# Maturing a Minibinder Against a Class II Aldolase/Adducin Family Protein

The target is a class II aldolase/adducin family protein from bacteria.

Target sequence: MVNLDQLRTLSARVGADPLLVQAAGGNTSLKDEDVLWIKASGTWLRDAASRDVFVPVDLAALHEALRTGDPAADACQPFVRTALNATGLRPSIETSVHALMPQRVVVHVHCVNTIAWAIRRD

Starting binder, an 87-residue minibinder: GKKEVKKANKKMLRELIEEAKKEFDNDKNVNVLESVYFNDDGEPRKLIMIMIRKGDDEVLVIMIVPPNISKKELKKIIIKLAKLLLQ

Computed backbone of the complex, before any changes:
Amino acid sequence: MVNLDQLRTLSARVGADPLLVQAAGGNTSLKDEDVLWIKASGTWLRDAASRDVFVPVDLAALHEALRTGDPAADACQPFVRTALNATGLRPSIETSVHALMPQRVVVHVHCVNTIAWAIRRD
Amino acid sequence: GKKEVKKANKKMLRELIEEAKKEFDNDKNVNVLESVYFNDDGEPRKLIMIMIRKGDDEVLVIMIVPPNISKKELKKIIIKLAKLLLQ
Repeated sequence: MVNLDQLRTLSARVGADPLLVQAAGGNTSLKDEDVLWIKASGTWLRDAASRDVFVPVDLAALHEALRTGDPAADACQPFVRTALNATGLRPSIETSVHALMPQRVVVHVHCVNTIAWAIRRD
Repeated sequence: GKKEVKKANKKMLRELIEEAKKEFDNDKNVNVLESVYFNDDGEPRKLIMIMIRKGDDEVLVIMIVPPNISKKELKKIIIKLAKLLLQ
């Protein structure tokens, strides 16, 4: 049984920084054997420690689809391990980017310009 | 259009990862690679790949930053990320 506590803590720390993550933006993931646990679409990384926001994706099946150029890989939803997906959430639209990276943990963020951040603050 | 840019970015990202494997120094806990990324409007952005090693674990950060970010500001953000991820 996979322990996601470290992923949840890391995700919440990154998601709490408004220069790194805005709203539902940014994605984190963890690979455990053949399962990719990826942030769900529409959820916020800053909530990852208090809310179950990760979706289990069949990594091997997604890798094969990506290798063969199967357009189903762009949707990612067909590769969800439904039996493990207790929340029923949908995976991030960036799931394939995380799957392509060999590292166990992948963090993908869009950092804003410090000047643009100052203009947009409340 | 935007679909064509997304396809190009995915292909470019695959190639950058293969190049990064050659460039990353296994003796360092933090490796940084800079490249160029084009957003949906075709405007250039910096793509920053940061590989952080903690024991046997490897964490990859893919970070898109504005192209006019100063080196000083970029360094501060990279140090901040490393601190957050190494805790």

All structures here are computed, and every change in binding is a model's prediction, not a laboratory observation.

## Strand 3 and its target-facing residues

The first variant, made on the starting design as the current lead, carried Leu60Trp, in the middle of the binder's strand 3. The predicted affinity conferred by Leu60Trp fell far short of the current lead's, so the lead stayed as it was. Leu60 had rested against the target's Met101 and Gln103, while its backbone hydrogen-bonded with Val105 and Val107. With Trp60, the model could not settle on a dependable placement. The likely problem was size: Trp is much bulkier than Leu.

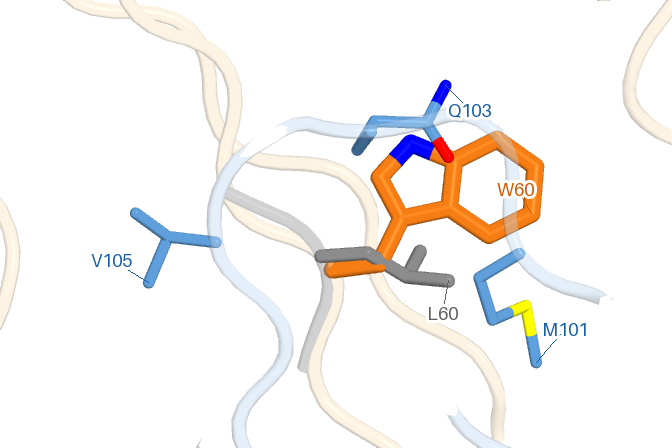
Leu60Trp beside the target's Met101, Gln103 and Val105, with the old side chain in gray, the new one in orange and target residues in blue. Throughout, dashed lines are the polar contacts of just the one model drawn; the text goes by what most predictions agree on, which may be fewer bonds.

The next variant combined Ile17Pro + Leu60Val + Met63Ile, one mutation in helix 1 and two in strand 3. If all three were applied to the binder, predicted binding would stay roughly flat; none was carried forward. Pro17 still touched the target's Met101 and added Leu100. Val60 kept its neighbors and backbone hydrogen bonds and reached Val106, while Ile63 stayed against Val109 and Cys111. Elsewhere, Gln87 lost its hydrogen bond to Arg13. The near-intact contacts fit the flat result, but the three effects cannot be separated.

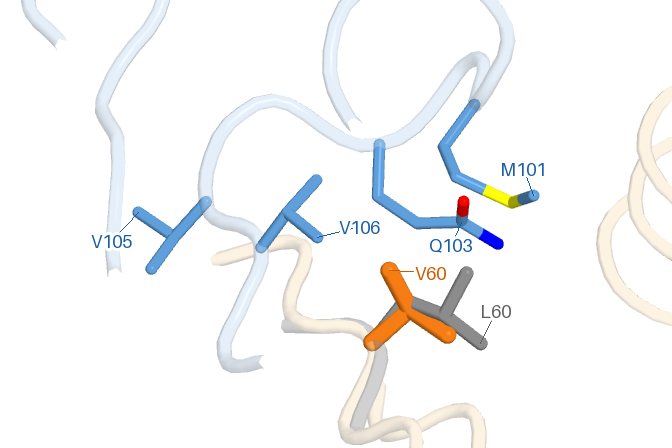
Leu60Val, with the target's Met101, Gln103, Val105 and Val106.

Glu58Ser came next, near the start of strand 3. As for Glu58Ser, the binder ended up with better predicted binding, and the mutation joined the current lead. Glu58 had only lain against the target's Gln103. Ser58 kept that contact, its side chain hydrogen-bonded to the backbone of Arg104, and its own backbone paired with Arg104 and Val105. The binder's Phe24 also came to touch Pro102 and Gln103. A small polar side chain probably suited this spot because it could hydrogen-bond without needing much room.

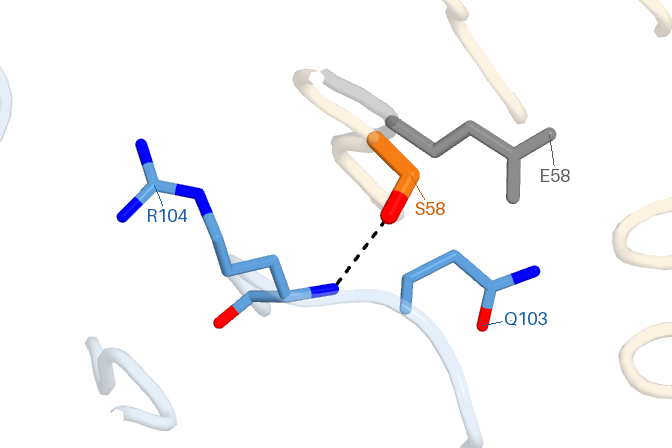
Glu58Ser, with the target's Gln103 and Arg104.

The following variant made a subtle swap, Ile62Leu, further along the strand. Ile62Leu on the binder: predicted binding up versus the current lead, so Leu62 was kept. Ile62 had sat against the target's His108, with backbone hydrogen bonds to Val107 and Val109. Leu62 preserved all of these and also touched Met101. That added hydrophobic contact may explain the gain.

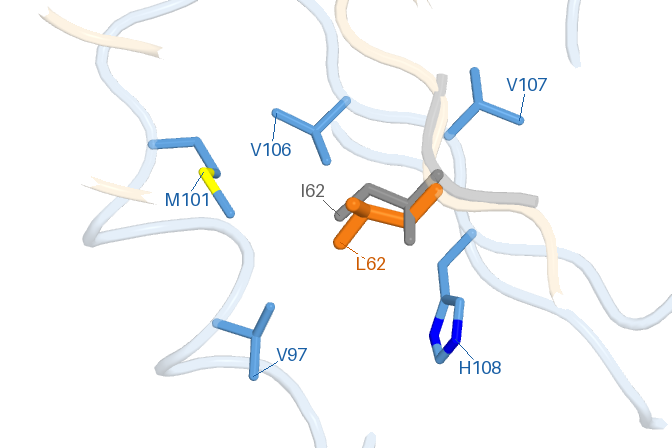
Ile62Leu, with the target's Val97, Met101, Val106, Val107 and His108.

Val61Phe tested the neighboring position. What this variant did to predicted binding, relative to the current lead, was reduce it by a large margin; Val61 stayed. Both side chains touched the target's Val107. Around Phe61, however, the binder's Ala20 lost its contact with Pro102 and its backbone hydrogen bond to Gln103, and Asp57 lost its hydrogen bond to Gln6. Phe's extra bulk was plausibly to blame.

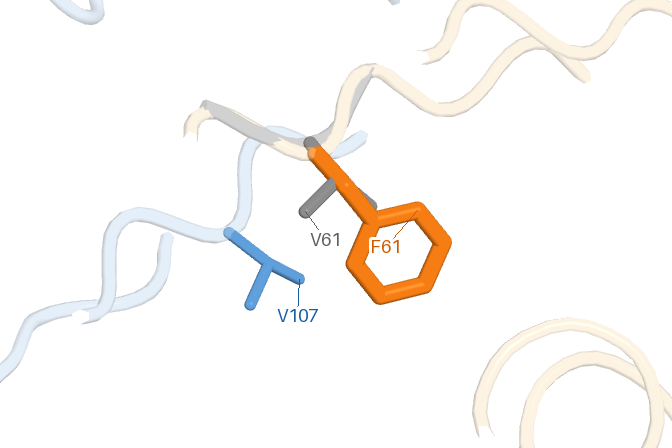
Val61Phe, with the target's Val107.

## The helices and the edge of strand 3

Leu13Phe moved the search to helix 1. The change seemed to do almost nothing to predicted binding, and it was not adopted. Leu13 had touched the target's Val97, and Phe13 did the same. One hydrophobic side chain had replaced another, which fits the flat prediction.

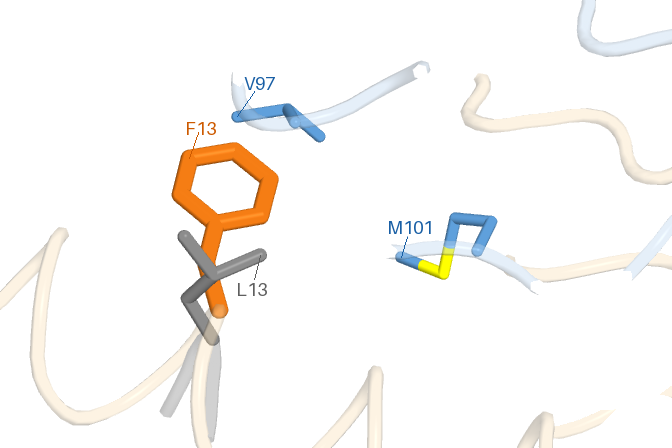
Leu13Phe, with the target's Val97 and Met101.

Ser58Leu returned to the first part of strand 3. The predicted affinity conferred by Ser58Leu trailed that of the current lead, and Ser58 was retained. Leu58 kept the contact with the target's Gln103 and the backbone pairing with Arg104 and Val105, but lost the side-chain hydrogen bond to Arg104's backbone. Ala20 and Lys21 also lost contact with Pro102, while Lys10 gained a salt bridge with Asp74. Leu cannot hydrogen-bond through its side chain, which probably contributed to the drop.

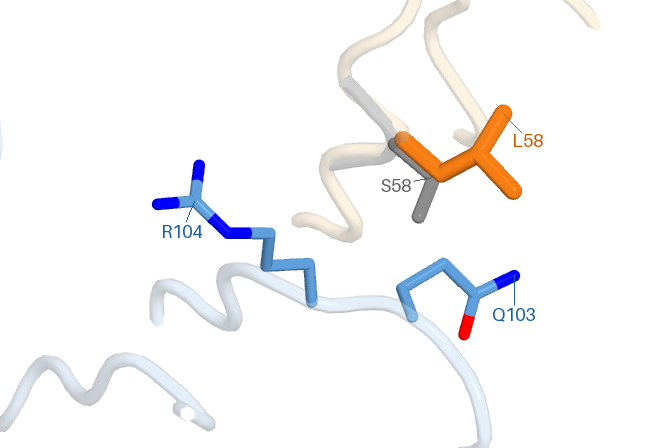
Ser58Leu, with the target's Gln103 and Arg104.

Leu84Ile exchanged one aliphatic residue for another in helix 2. If Leu84Ile were applied to the binder, predicted binding would stay about flat; the lead did not change. Both residues lay against the target's Arg13, though Ala20 lost its contact with Pro102. Leu and Ile are alike in size and greasiness, which likely explains the small effect.

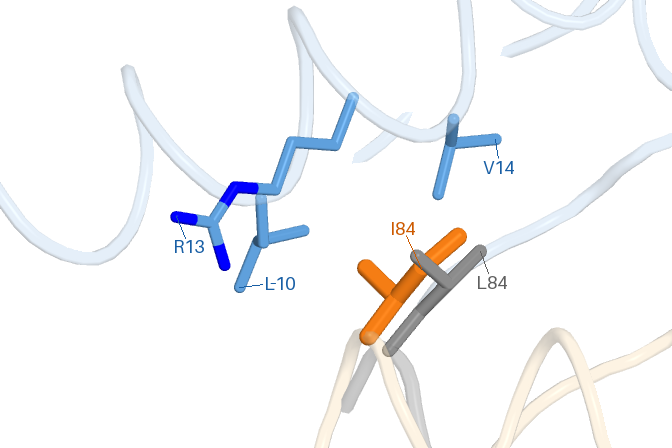
Leu84Ile, with the target's Leu10, Arg13 and Val14.

Another variant joined Ala20Val + Phe24Thr, both in helix 1, with Gln87Glu near the C-terminus. As for this trio, the binder ended up with predicted binding about as good as before, and none was kept. Ala20 and Phe24 had touched the target's Pro102 and Gln103; Val20 and Thr24 had no lasting contact. Glu87 replaced Gln87's hydrogen bond to Arg13 with a salt bridge. That pairing of opposite charges may have offset the losses in helix 1, but the combination cannot show it.

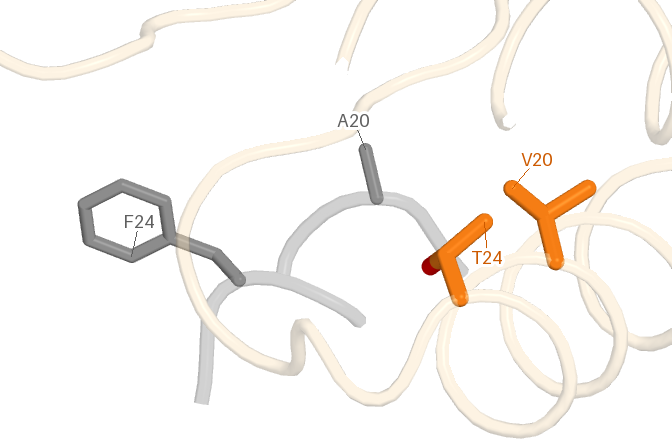
Ala20Val and Phe24Thr, with the old binder laid onto the new pose and no target residue close enough to draw.

## The center of strand 3

Val61Met tried a long, flexible side chain at position 61. Val61Met on the binder: predicted binding down versus the current lead, which kept Val61. Met61 touched the target's Val109 as well as Val107, yet Asp57 lost its hydrogen bond to Gln6, Leu62 its contact with Met101, and Gln87 its contact with Arg13. The longer side chain may have cost more nearby than it gained.

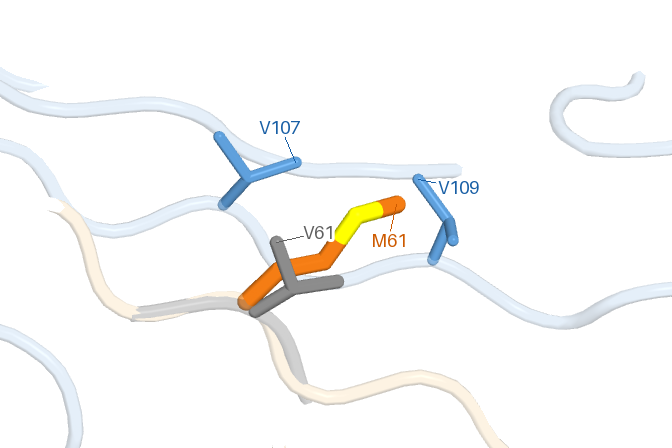
Val61Met, with the target's Val107 and Val109.

Leu60Tyr placed another aromatic residue at position 60. What this variant did to predicted binding, relative to the current lead, was reduce it greatly, so Leu60 remained. Leu60 had touched the target's Met101, Gln103 and Val106 and paired through its backbone with Val105 and Val107. Tyr60, like Trp60, left the model without a trustworthy placement. Bulk again seems the simplest explanation.

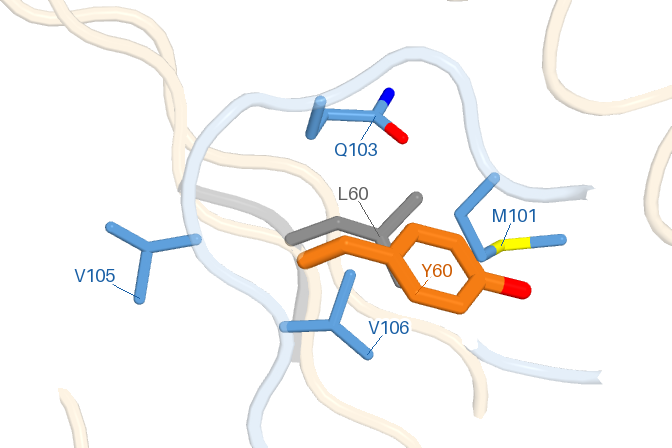
Leu60Tyr, with the target's Met101, Gln103, Val105 and Val106.

Leu62Glu put a negative charge at position 62. The change seemed to hurt predicted binding badly, and Leu62 stayed. Glu62 kept the backbone hydrogen bonds with the target's Val107 and Val109 and gained one to His108, but it lost Met101. In helix 1, Leu13 and Ile17 also lost their contacts with Val97, Leu100 and Met101. A charged group probably fits poorly where Leu had met hydrophobic Met101.

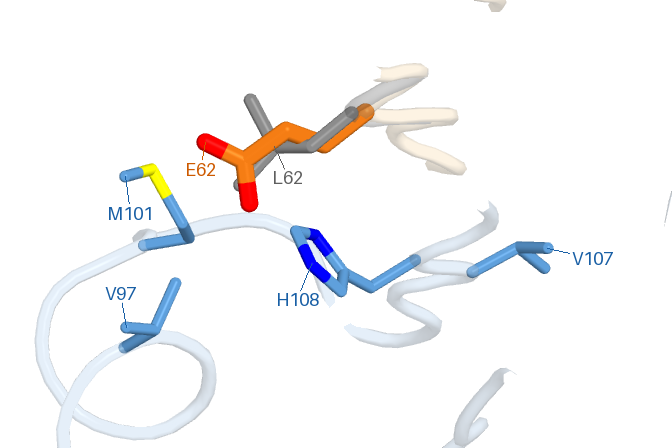
Leu62Glu, with the target's Val97, Met101, Val107 and His108.

Ser58Ala removed little more than a hydroxyl group. The predicted affinity conferred by Ser58Ala fell far below that of the current lead, and Ser58 was kept. Ala58 made only glancing contact with the target's Gln103 and Val105; both the side-chain hydrogen bond and the backbone pairing were gone. Ala has no hydroxyl to form the former, but the contacts do not explain why the backbone pairing vanished too.

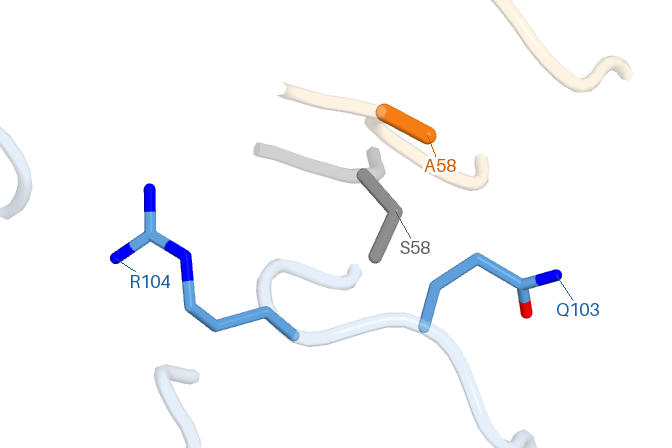
Ser58Ala, with the target's Gln103 and Arg104.

## Strand 3 together with the helices

Val59Ile + Val65Ala + Leu81Met changed two strand residues and one in helix 2. If the three were applied together, predicted binding would go up, and all three entered the current lead. Ile59 kept Val59's contact with the target's Val105, and Ala65, like Val65, only grazed Cys111. Met81 held on to Leu20 and added Val14. Ile69 also gained Asn113, while Lys21 lost Pro102 and Leu62 lost His108. Met81's wider hydrophobic contact may have helped, but no single mutation can be credited.

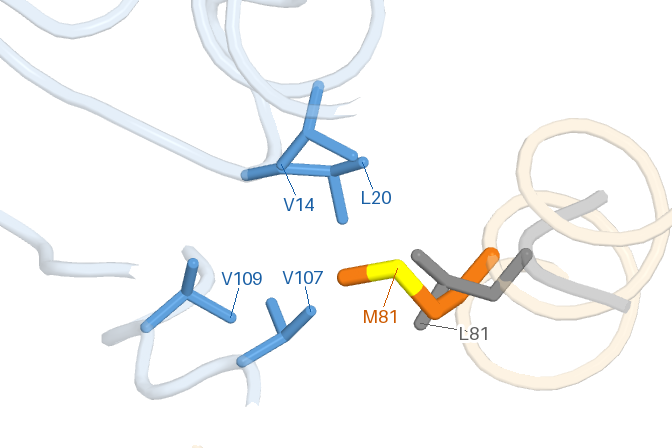
Leu81Met, with the target's Val14, Leu20, Val107 and Val109.

Ala20His revisited helix 1. As for Ala20His, the binder ended up with about the same predicted binding as before, and Ala20 stayed. Ala20's contact with the target's Pro102 and backbone hydrogen bond to Gln103 disappeared, and His20 found no stable partner. Lys10 gained a hydrogen bond to Ser96 and Leu13 reached Met101, but Leu13 lost Val97 and Val61 lost Val107. These mixed shifts may have balanced out.

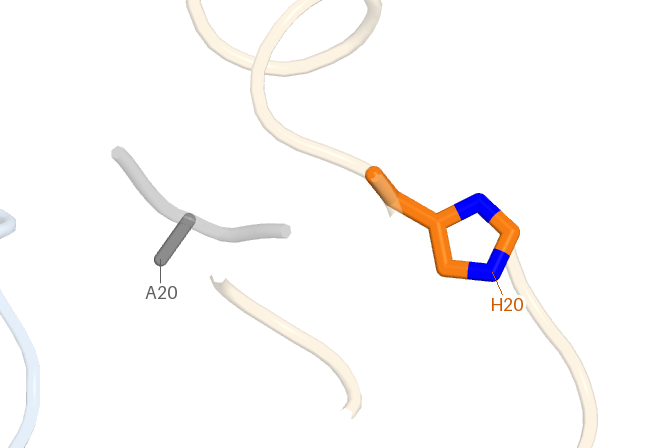
Ala20His, with the old binder laid onto the new pose and no target residue close enough to draw.

Asp57Ile + Ile77Ser + Leu84Ile altered strand 3 once and helix 2 twice. This trio on the binder: predicted binding down versus the current lead, so none was adopted. Asp57 had hydrogen-bonded to the target's Gln6 and formed a salt bridge with Arg104; Ile57 kept only faint contact there. Ser77 still touched Cys111, and Ile84 touched Val14 as well as Arg13. Losing the charge pairing with Arg104 is a plausible cause, though Ile77Ser could also have contributed.

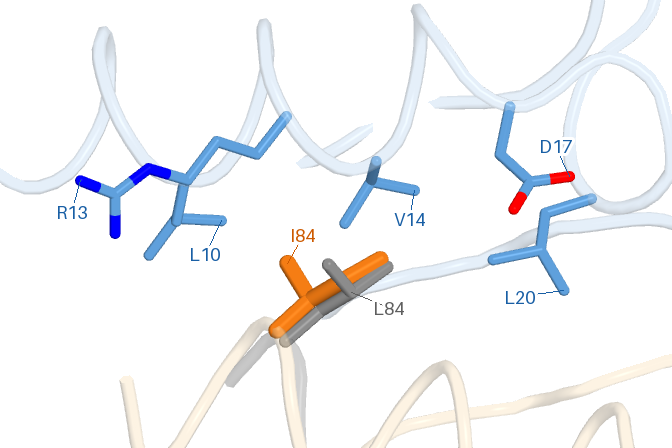
Leu84Ile within the triple variant, with the target's Leu10, Arg13, Val14, Asp17 and Leu20.

Val61Phe was then tried on the updated lead. What it did to predicted binding, relative to that lead, was again reduce it by a large margin, and Val61 stayed. Phe61 touched the target's Val109 as well as Val107, but Ala20 lost Pro102 and Gln103, and Leu62 lost Met101. As before, the larger side chain probably disturbed its surroundings.

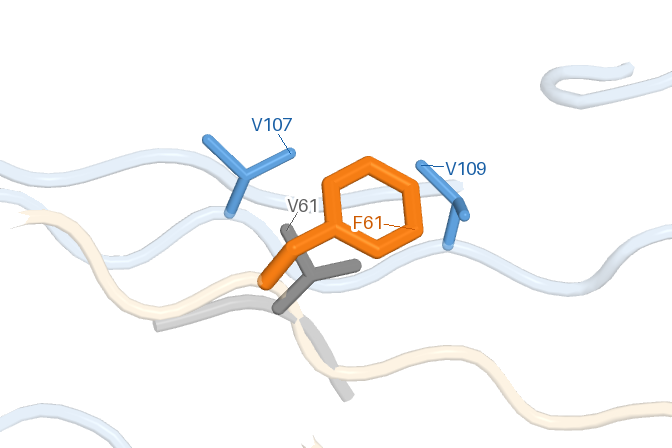
Val61Phe on the updated lead, with the target's Val107 and Val109.

## The loop after strand 3

Pro66Ser changed the loop that follows strand 3. The change seemed to hurt predicted binding, and Pro66 was retained. Pro66 had rested against the target's Cys111 and Val112, whereas Ser66 made no lasting contact. Ile69 also lost Asn113, and Lys80 lost its packing against Asp17. Ser is smaller and more polar than Pro, so it probably offered less to these neighbors.

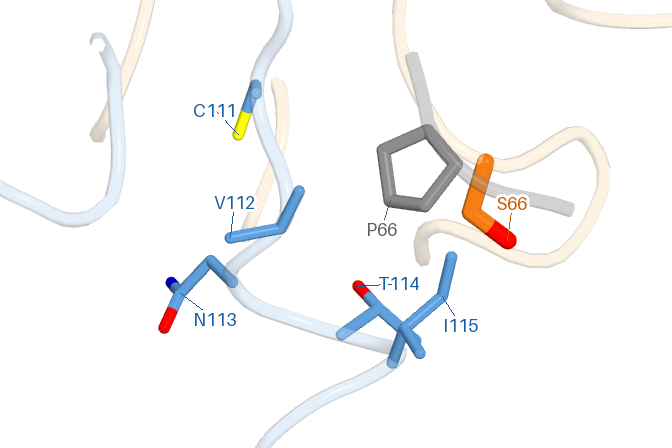
Pro66Ser, with the target's Cys111, Val112, Asn113, Thr114 and Ile115.

## The final design

The best design carried Glu58Ser, Ile62Leu, Val59Ile, Val65Ala and Leu81Met, and its predicted binding was far better than the starting design's.

Final binder: GKKEVKKANKKMLRELIEEAKKEFDNDKNVNVLESVYFNDDGEPRKLIMIMIRKGDDSILVLMIAPPNISKKELKKIIIKMAKLLLQ

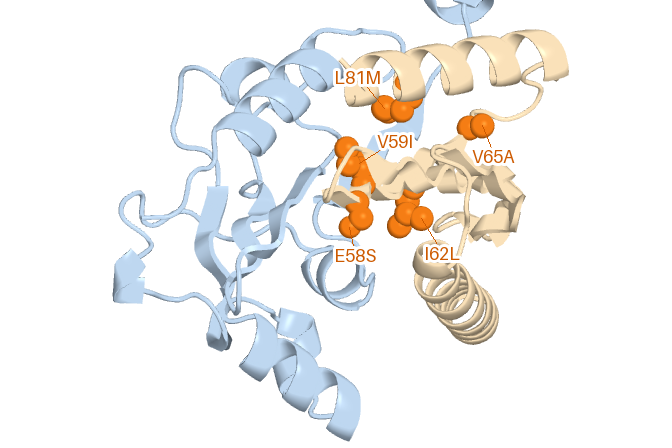
The whole final complex, with the target in pale blue, the binder in pale orange and the side chains that differ from the start as orange spheres.

## What this target wants from a binder

The predictions favor a binder strand that pairs, backbone to backbone, with the target's stretch from Arg104 to Cys111, and side chains that leave this pairing undisturbed. Position 58 favored Ser, small and able to hydrogen-bond; Glu, Leu and Ala all trailed it. Position 60 favored a modest aliphatic residue: Leu served well, Val was tolerated in a combination, and Trp and Tyr were strongly disfavored. Position 61 favored compact Val over Met and, more strongly, over Phe. Position 62 favored Leu over Ile, and a charged Glu there was costly.

Beyond the strand's center, Pro66 was favored over Ser in the loop. An acidic residue at 57, facing the target's Arg104, looks worth keeping, though its loss was tested only in company. Ile59, Ala65 and Met81 were favored as a set, with their separate shares unknown. Positions 13, 20 and 84 were more forgiving: the single mutations tried there barely moved predicted binding.

For this target, then, the predictions advise against bulky aromatics at 60 and 61, charge at 62, and the loss of the side-chain hydrogen bond at 58.